A glutamate juts from the middle of a helix on the target, a nucleotidyltransferase domain-containing protein from Lachnospiraceae, with basic side chains beside it and a strand nearby. The binder set against this surface was a nanobody, numbered here sequentially along the chain. None of these binders was made or assayed, so every structure and every change in binding is a prediction.

Target sequence: MTAQVSKIVENDFRKRLERVLYLIESYGIRYSEIGVFGSYARNDYVAASDIDLCIITDYRPGLKVSGSLREDAEELNVDIVWITPDSFQNSDSRFMTNIRKDYRRVA

Starting nanobody: QVQLVETGGGLVQAGGSLRLSCVASGGNEIILAMGWFRQAPGKERDFVAGISSVDDTTYYQDSVKGRFTISRDNAKNTVYLQMNSLKPEDTAVYYCKASVLSSGPKSGDGGVWGRGTLVTVSS

This is the structural model for those sequences.
Amino acid sequence: MTAQVSKIVENDFRKRLERVLYLIESYGIRYSEIGVFGSYARNDYVAASDIDLCIITDYRPGLKVSGSLREDAEELNVDIVWITPDSFQNSDSRFMTNIRKDYRRVA
Amino acid sequence: QVQLVETGGGLVQAGGSLRLSCVASGGNEIILAMGWFRQAPGKERDFVAGISSVDDTTYYQDSVKGRFTISRDNAKNTVYLQMNSLKPEDTAVYYCKASVLSSGPKSGDGGVWGRGTLVTVSS
């Protein structure tokens, strides 16, 4: 990947991430943290990669709000995972361990 | 770590205008987004406006659209909030926020907040 193509992909990542952070705020979602994991957190993504985003909260919104956010995020190729703070801190599942390993906080 | 300092708050009559400024300085963090939030007495902190770090796309809470304008001066590392047609319900402490990408998997602050500036709109 050339330096120019890498910059375009990085700017696209930042733009999609900014947009979904805006959506989360506009929906009034309460959270402790928001972070990225997976390929974007490891800097090994390609242009078509989904952004893996976790919202760490005890206050997951109802189905109407969370469903609307999921649909908006899908338009941006952002996959949202809802995690409680207790699970994020204390779960020893392989899924959670992999998230913590790569995790980079964005909010 | 980047630091944010807000200025421009004060007392103004309903219908009046104020311009808030937020200067970002220091730090080496990647800033993902900058924006304004407000906290009215007895309420939670609410999003007001944001501006893209990439292409200056702007975002507004519905209640302020048409009245508030967010802008950025990259040469000064400053984000502005022009507030026109102010109403008493706009009374709040206004906070600048920068969403930042942490440097790694260690626990870090995903966002940086200013100290806030008080805006009071009298009827």
């Amino acid at each position: 990947m050339t330096a120019q193509v890498s910059k375009i992909v990085e700017n696209d990542f930042r733009k999609r991430l900014e947009r979904v952070l805006y959506l989360i705020e506009s929906y009034g979602i309460r959270y402790s943290e928001i972070g990225v994991f997976g390929s974007y957190a490891r800097n090994d993504y390609v242009a078509a990669s989904d952004i893996d985003l976790c919202i760490i909260t005890d206050y997951r919104p109802g189905l109407k709000v969370s469903g609307s956010l999921r649909e908006d995020a899908e338009e941006l190729n952002v996959d949202i995972v809802w995690i409680t703070p207790d699970s994020f801190q204390n779960s020893d599942s392989r899924f959670m361990t992999n998230i913590r390993k790569d995790y980079r906080r964005v909010a | 770590q980047v630091q944010l300092v807000e200025t421009g708050g004060g007392l103004v009559q309903a219908g009046g205008s104020l311009r808030l400024s937020c200067v970002a300085s220091g730090g080496n963090e990647i800033i993902l987004a900058m924006g304004w939030f407000r906290q009215a007495p007895g309420k939670e902190r609410d999003f007001v406006a944001g501006i893209s770090s990439v292409d200056d796309t702007t975002y507004y809470q519905d209640s302020v659209k048409g009245r508030f304008t967010i802008s950025r001066d990259n040469a000064k590392n400053t984000v502005y909030l022009q507030m026109n047609s102010l109403k008493p319900e706009d009374t709040a402490v206004y906070y600048c926020k920068a969403s930042v990408l942490s440097s790694g998997p260690k626990s870090g602050d995903g966002g940086v907040w200013g100290r806030g500036t008080l805006v009071t709109v009298s009827s």

That glutamate, the target's E18, initially took hydrogen bonds from CDR2. Framework residues covered the target's Y22 and E25 farther along the helix, while CDR3 ran beside its strand at R104 and R105. Each round changed the parent, meaning the best design up to that point.

## Round 1: A33S+S102A

In CDR1, A33 only grazed the target's E18. In CDR3, S102 made backbone hydrogen bonds to the target's R104 and R105, and its hydroxyl also bonded to the R105 backbone. With A33S+S102A, computed binding went up, and the pair became the parent.

S33 stayed at the fringe of E18, and the binder's S53 lost its backbone bond to that glutamate. A102 gave up the hydroxyl bond but kept the main-chain pairing and now lay against both arginines. A methyl group may suit their aliphatic stems, though neither substitution was tried alone.

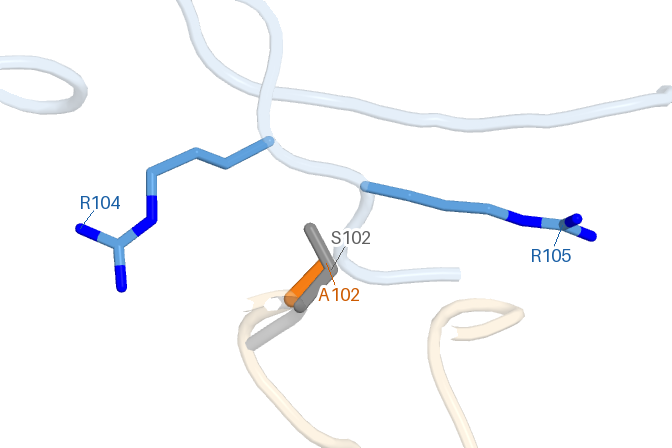
S102A beside the target's R104 and R105, with the old side chain gray, the new one orange and target residues blue. Throughout, dashed lines are the polar contacts of just the one model drawn; the text follows the consensus of the predictions, so the two can differ.

## Round 2: Y59Q+S103T+D109N+G110K

The CDR2 residue Y59 rested on the target's R19 and Y22. In CDR3, S103 brushed the target's R104, D109 made a backbone hydrogen bond to R105, and G110 skirted R105 through A107. Computed binding fell sharply, and the parent stayed.

The variant could not be placed reliably on the target. Losing the aromatic face at 59 is a plausible cause, but the other substitutions could have contributed.

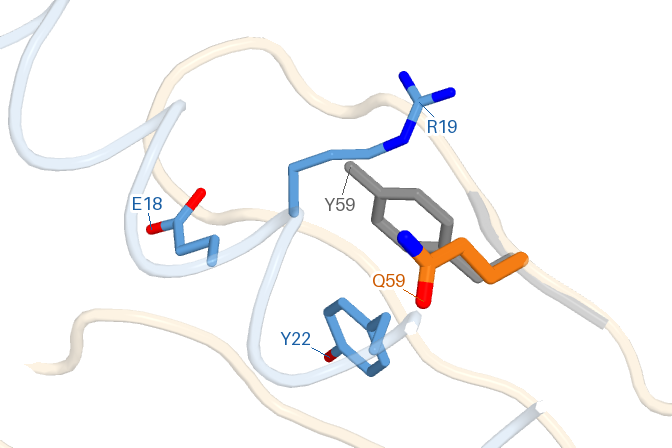
Y59Q, overlaid on the parent's pose, near the target's E18, R19 and Y22.

## Round 3: S53A+S99A+G108S+D109G

S53 in CDR2 hydrogen-bonded to the target's R14. In CDR3, S99 just reached the target's V106, G108 had no persistent partner, and D109 bonded through its backbone to R105. The combination raised computed binding and was carried forward.

A53 and S108 made no lasting contact, G109 merely skimmed R105, and A99 lightly touched the target's L21 and V106. The binder's I30 and L32 settled against R14, and its S52 traded a hydrogen bond to E18 for close contact. Its I31 lost a backbone bond to R14, and its V54 left the target's N11. Closer nonpolar packing may have outweighed the lost bonds, but the credit cannot be divided.

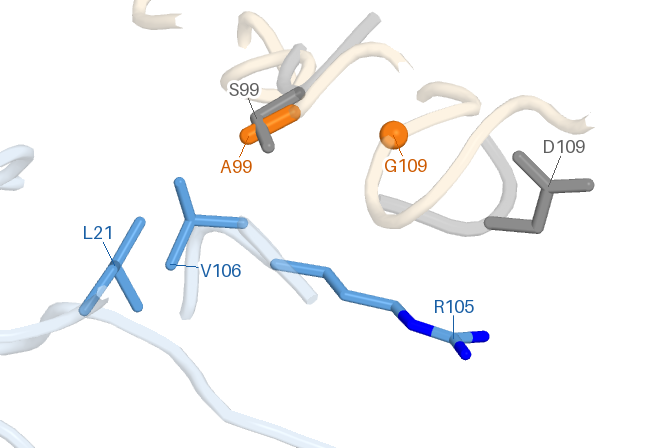
D109G and S99A with the target's L21, R105 and V106.

## Round 4: L32F

L32 in CDR1 bridged the target's helix and strand, touching R14, L17 and V106. On changing it to phenylalanine, computed binding went down, so leucine was kept.

F32 held those contacts and added the target's E18 and L21. Elsewhere, the binder's I30 came off R14, its Y59 lost a hydrogen bond to E18, and its S52 reverted from packing to hydrogen bonding. The larger ring probably touched more at the price of displacing its neighbours.

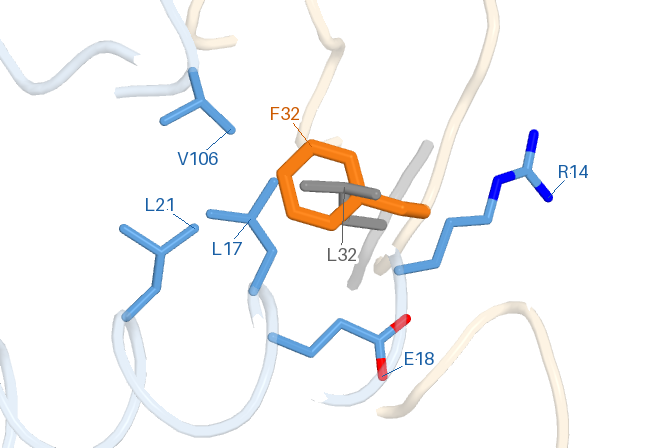
L32F among the target's R14, L17, E18, L21 and V106.

## Round 5: S52H

S52 in CDR2 sat directly against the target's E18. Histidine here brought a steep drop in computed binding and was not retained.

No dependable complex emerged. Histidine can pair with a carboxylate, but the likely difficulty was room, since an imidazole needs far more of it than a serine hydroxyl.

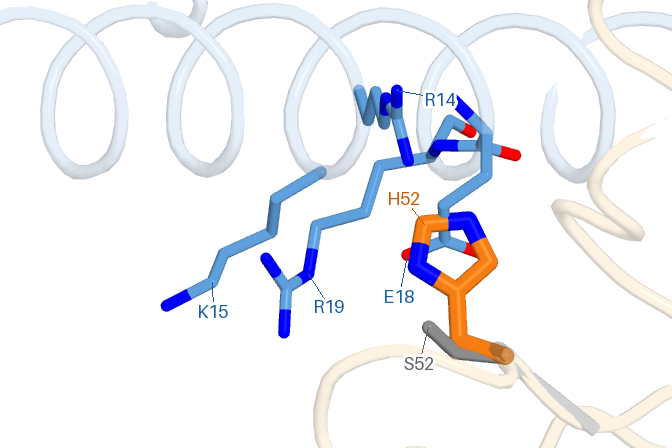
S52H, superimposed on the parent's pose, with the target's R14, K15, E18 and R19.

## Round 6: L32F+S52G+P105G+G109V

L32 contacted the target's R14, L17 and V106, and S52 its E18. In CDR3, P105 leaned on the target's K101 and G109 grazed R105. Computed binding went down heavily, leaving the parent in place.

The binding mode became uncertain. L32F had already been unfavourable alone, and the new glycines may have added to that by removing contact surface and loosening CDR3.

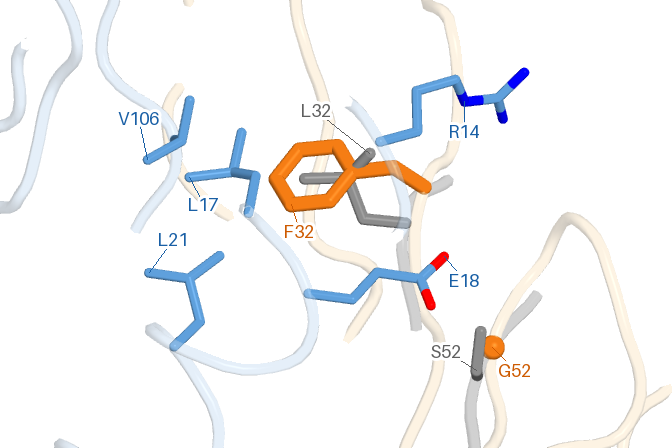
L32F and S52G with the target's R14, L17, E18, L21 and V106.

## Round 7: V100F+L101D+P105L+G109D

All of these lay in CDR3. L101 nestled among the target's F13, L17, R104 and V106, P105 met its K101, and V100 and G109 were peripheral to its strand. The result was a large fall in computed binding, and the set was dropped.

With no trustworthy pose to inspect, I would suspect L101D first. Burying a carboxylate in a mostly hydrophobic hollow is costly, even with an arginine on the rim.

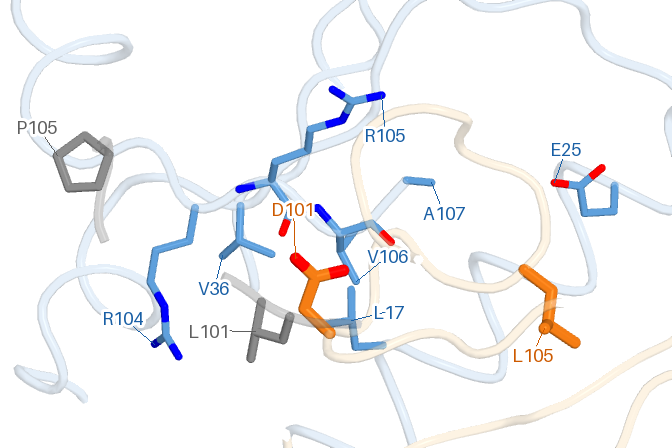
L101D and P105L, laid over the parent's pose, with target residues including L17, V36, R104 and V106.

## Round 8: L32R+S33G+V100R+S103H

L32 lay against the target's R14, L17 and V106. The others made only glancing contact with the target: S33 with E18, V100 with R105 and V106, and S103 with R104. Computed binding declined steeply, and the parent was unchanged.

The nanobody found no well-defined position. Arginine at 32 would put a long, charged chain on a hydrophobic patch next to the target's R14, which may explain part of the loss.

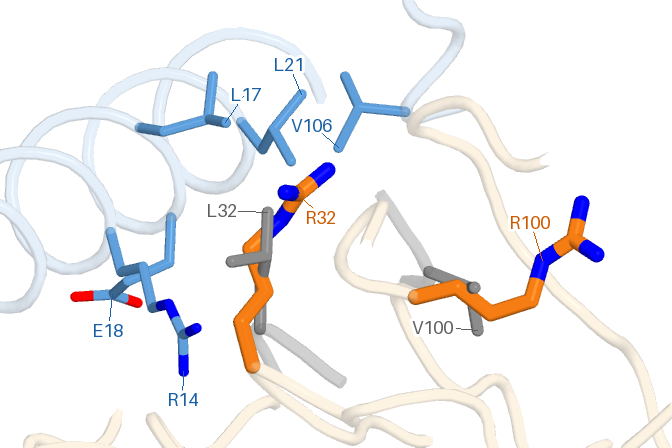
L32R and V100R, placed on the parent's pose, near the target's R14, L17, E18, L21 and V106.

## Round 9: Y59W+A99D+P105A+G109Y

By this stage Y59 hydrogen-bonded to the target's E18 and lay against both E18 and Y22. A99 brushed the target's L21 and V106, P105 touched K101, and G109 skimmed R105. These substitutions sent computed binding far down, and none was kept.

The complex was poorly defined. Tryptophan is aromatic but bulkier and lacks the phenolic hydroxyl, while aspartate at 99 would bring charge near nonpolar surface. Either could have mattered.

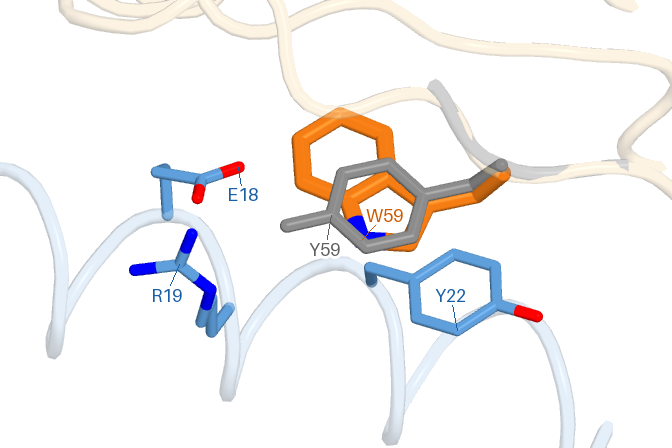
Y59W, overlaid on the parent's pose, with the target's E18, R19 and Y22.

## Round 10: Y59N+G109N

Y59 again offered its hydroxyl to the target's E18 and its ring to Y22, while G109 hardly met R105. With asparagine at both positions, computed binding dropped a long way, and the parent stood.

No convincing arrangement was predicted. Asparagine is probably too short to do the tyrosine's work, although the loss of glycine at 109 confounds that reading.

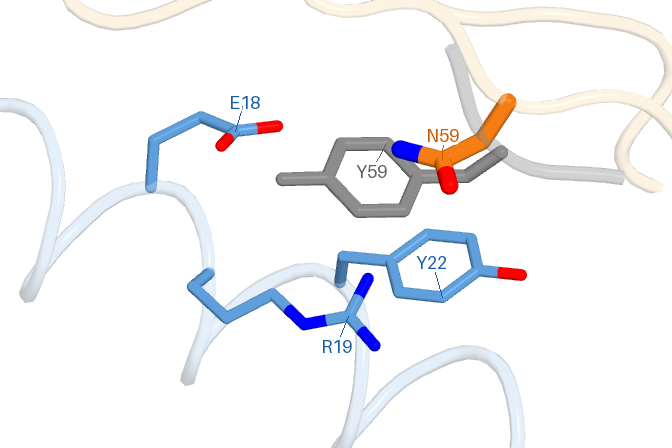
Y59N next to the target's E18, R19 and Y22.

## Round 11: G109R

G109 in CDR3 had only a passing contact with the target's R105. Substituting arginine lowered computed binding greatly, so glycine remained.

A pose survived, with R109 still only grazing R105. The changes appeared elsewhere: the binder's K97 lost its salt bridge to the target's E25, and its S52 and Y59 no longer packed against E18, though S52 regained a hydrogen bond to it. Position 109 may therefore act indirectly, through the shape of CDR3 and the seating of the nanobody.

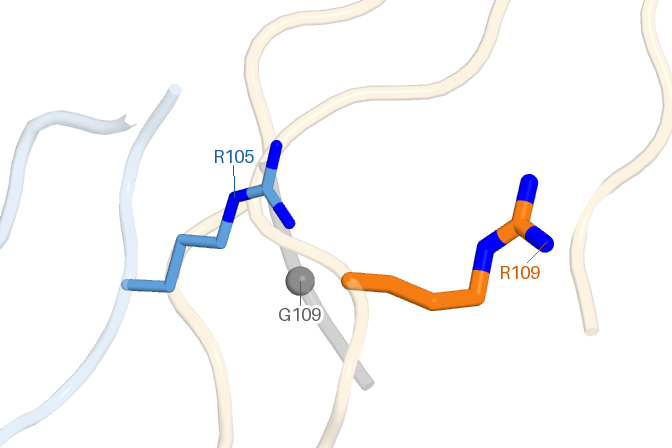
G109R beside the target's R105.

## Round 12: V54E+Y59L+V100M+L101I

In CDR2, V54 lay on the target's R14 and K15, and Y59 engaged E18 and Y22. In CDR3, V100 edged the target's strand and L101 filled the hollow at F13, L17, R104 and V106. Computed binding went down markedly, and the variant was set aside.

Its placement was unreliable. Glutamate might have complemented the basic residues, but leucine at 59 removed the ring and hydroxyl, and isoleucine reshaped the plug at 101. The individual effects could not be separated.

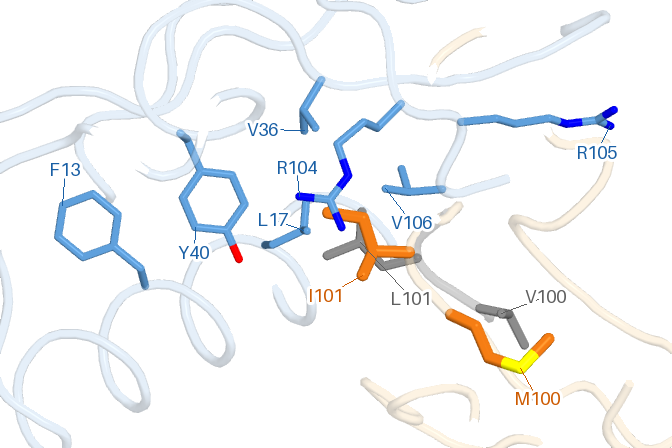
L101I and V100M with target residues including F13, L17, V36, R104 and V106.

## Round 13: S103R

S103 sat at the margin of the CDR3 interface, just reaching the target's R104. With arginine there, computed binding rose, and this design became the parent.

The binder's R103 touched R104 no more than serine had. The contacts do not explain the gain, which came despite placing like charges near each other.

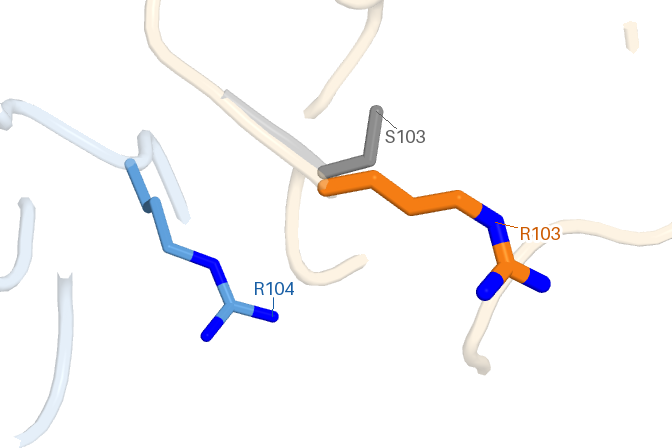
S103R near the target's R104.

## Round 14: L101V

L101 reached into the space bounded by the target's F13, L17, R104 and V106. Shortening it to valine cut computed binding severely, and leucine was retained.

The prediction no longer settled on a credible pose. Valine is hydrophobic too, so reach and shape were probably what counted. That would also fit the earlier variants carrying aspartate or isoleucine here.

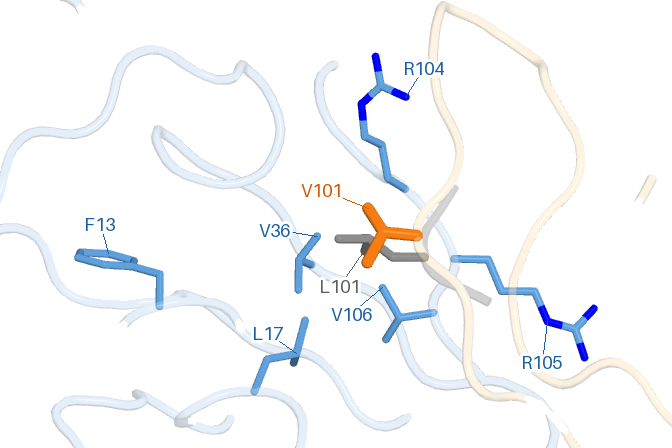
L101V with the target's F13, L17, V36 and R104 through V106.

## Round 15: I30W+G109D

I30 in CDR1 rested against the target's R14, and G109 lay loosely by its R105. For this pair, computed binding was far lower, and the parent was kept.

The docking was indeterminate. Aspartate at 109 had been compatible with a defined complex in earlier parents, so crowding by the indole is a reasonable suspicion, though unproven.

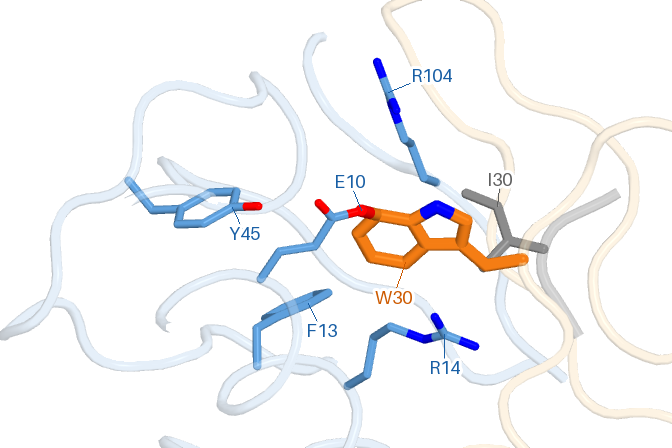
I30W near the target's E10, F13, R14, Y45 and R104.

## Round 16: P105Y+G110W

In CDR3, P105 contacted the target's K101, and G110 passed lightly over R105, V106 and A107. Computed binding plunged with the two aromatics, and neither was adopted.

No reliable interface was left to examine. Proline and glycine both govern backbone geometry, so replacing them with large rings may have distorted the loop.

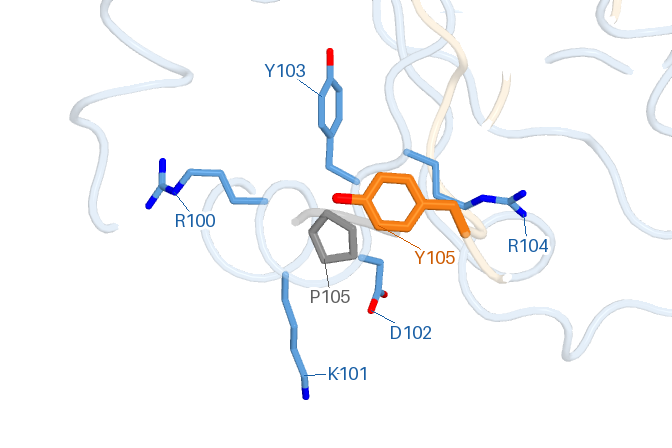
P105Y, set on the parent's pose, alongside the target's R100 through R104.

## The final design and the target's preferences

The best design came from round 13 and carried A33S+S53A+S99A+S102A+S103R+G108S+D109G. Its computed binding was far above that of the start, and its interface was predicted with confidence.

Final nanobody: QVQLVETGGGLVQAGGSLRLSCVASGGNEIILSMGWFRQAPGKERDFVAGISAVDDTTYYQDSVKGRFTISRDNAKNTVYLQMNSLKPEDTAVYYCKAAVLARGPKSSGGGVWGRGTLVTVSS

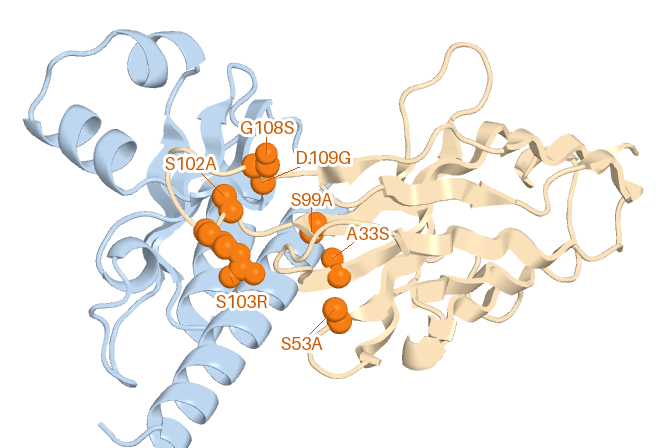
The final complex, with the target pale blue, the binder pale orange and side chains that differ from the start as orange spheres.

The predictions favor leucine at binder positions 32 and 101, covering the hydrophobic patch around the target's L17 and V106. Fit seems to matter as much as hydrophobicity, since phenylalanine at 32 and valine at 101 each lowered computed binding. Along the target's strand, they favor backbone pairing with R104 and R105 from a small residue such as the binder's A102.

On the helix, they favor a small side chain at binder position 52 against the target's E18, and tyrosine at 59 spanning E18, R19 and Y22, though that tyrosine was never changed alone. The binder's I30 and V54 cover the target's R14, its framework F37 and F47 meet E25 and Y22, and its K97 pairs with E25 and hydrogen-bonds to Y31.

Arginine was favored at binder position 103, for no evident structural reason, but strongly disfavored at 109, where glycine is the safer choice. The predictions also argue against bulk at 52 and, less directly, against charge on the hydrophobic patch or replacing the binder's P105 and G110.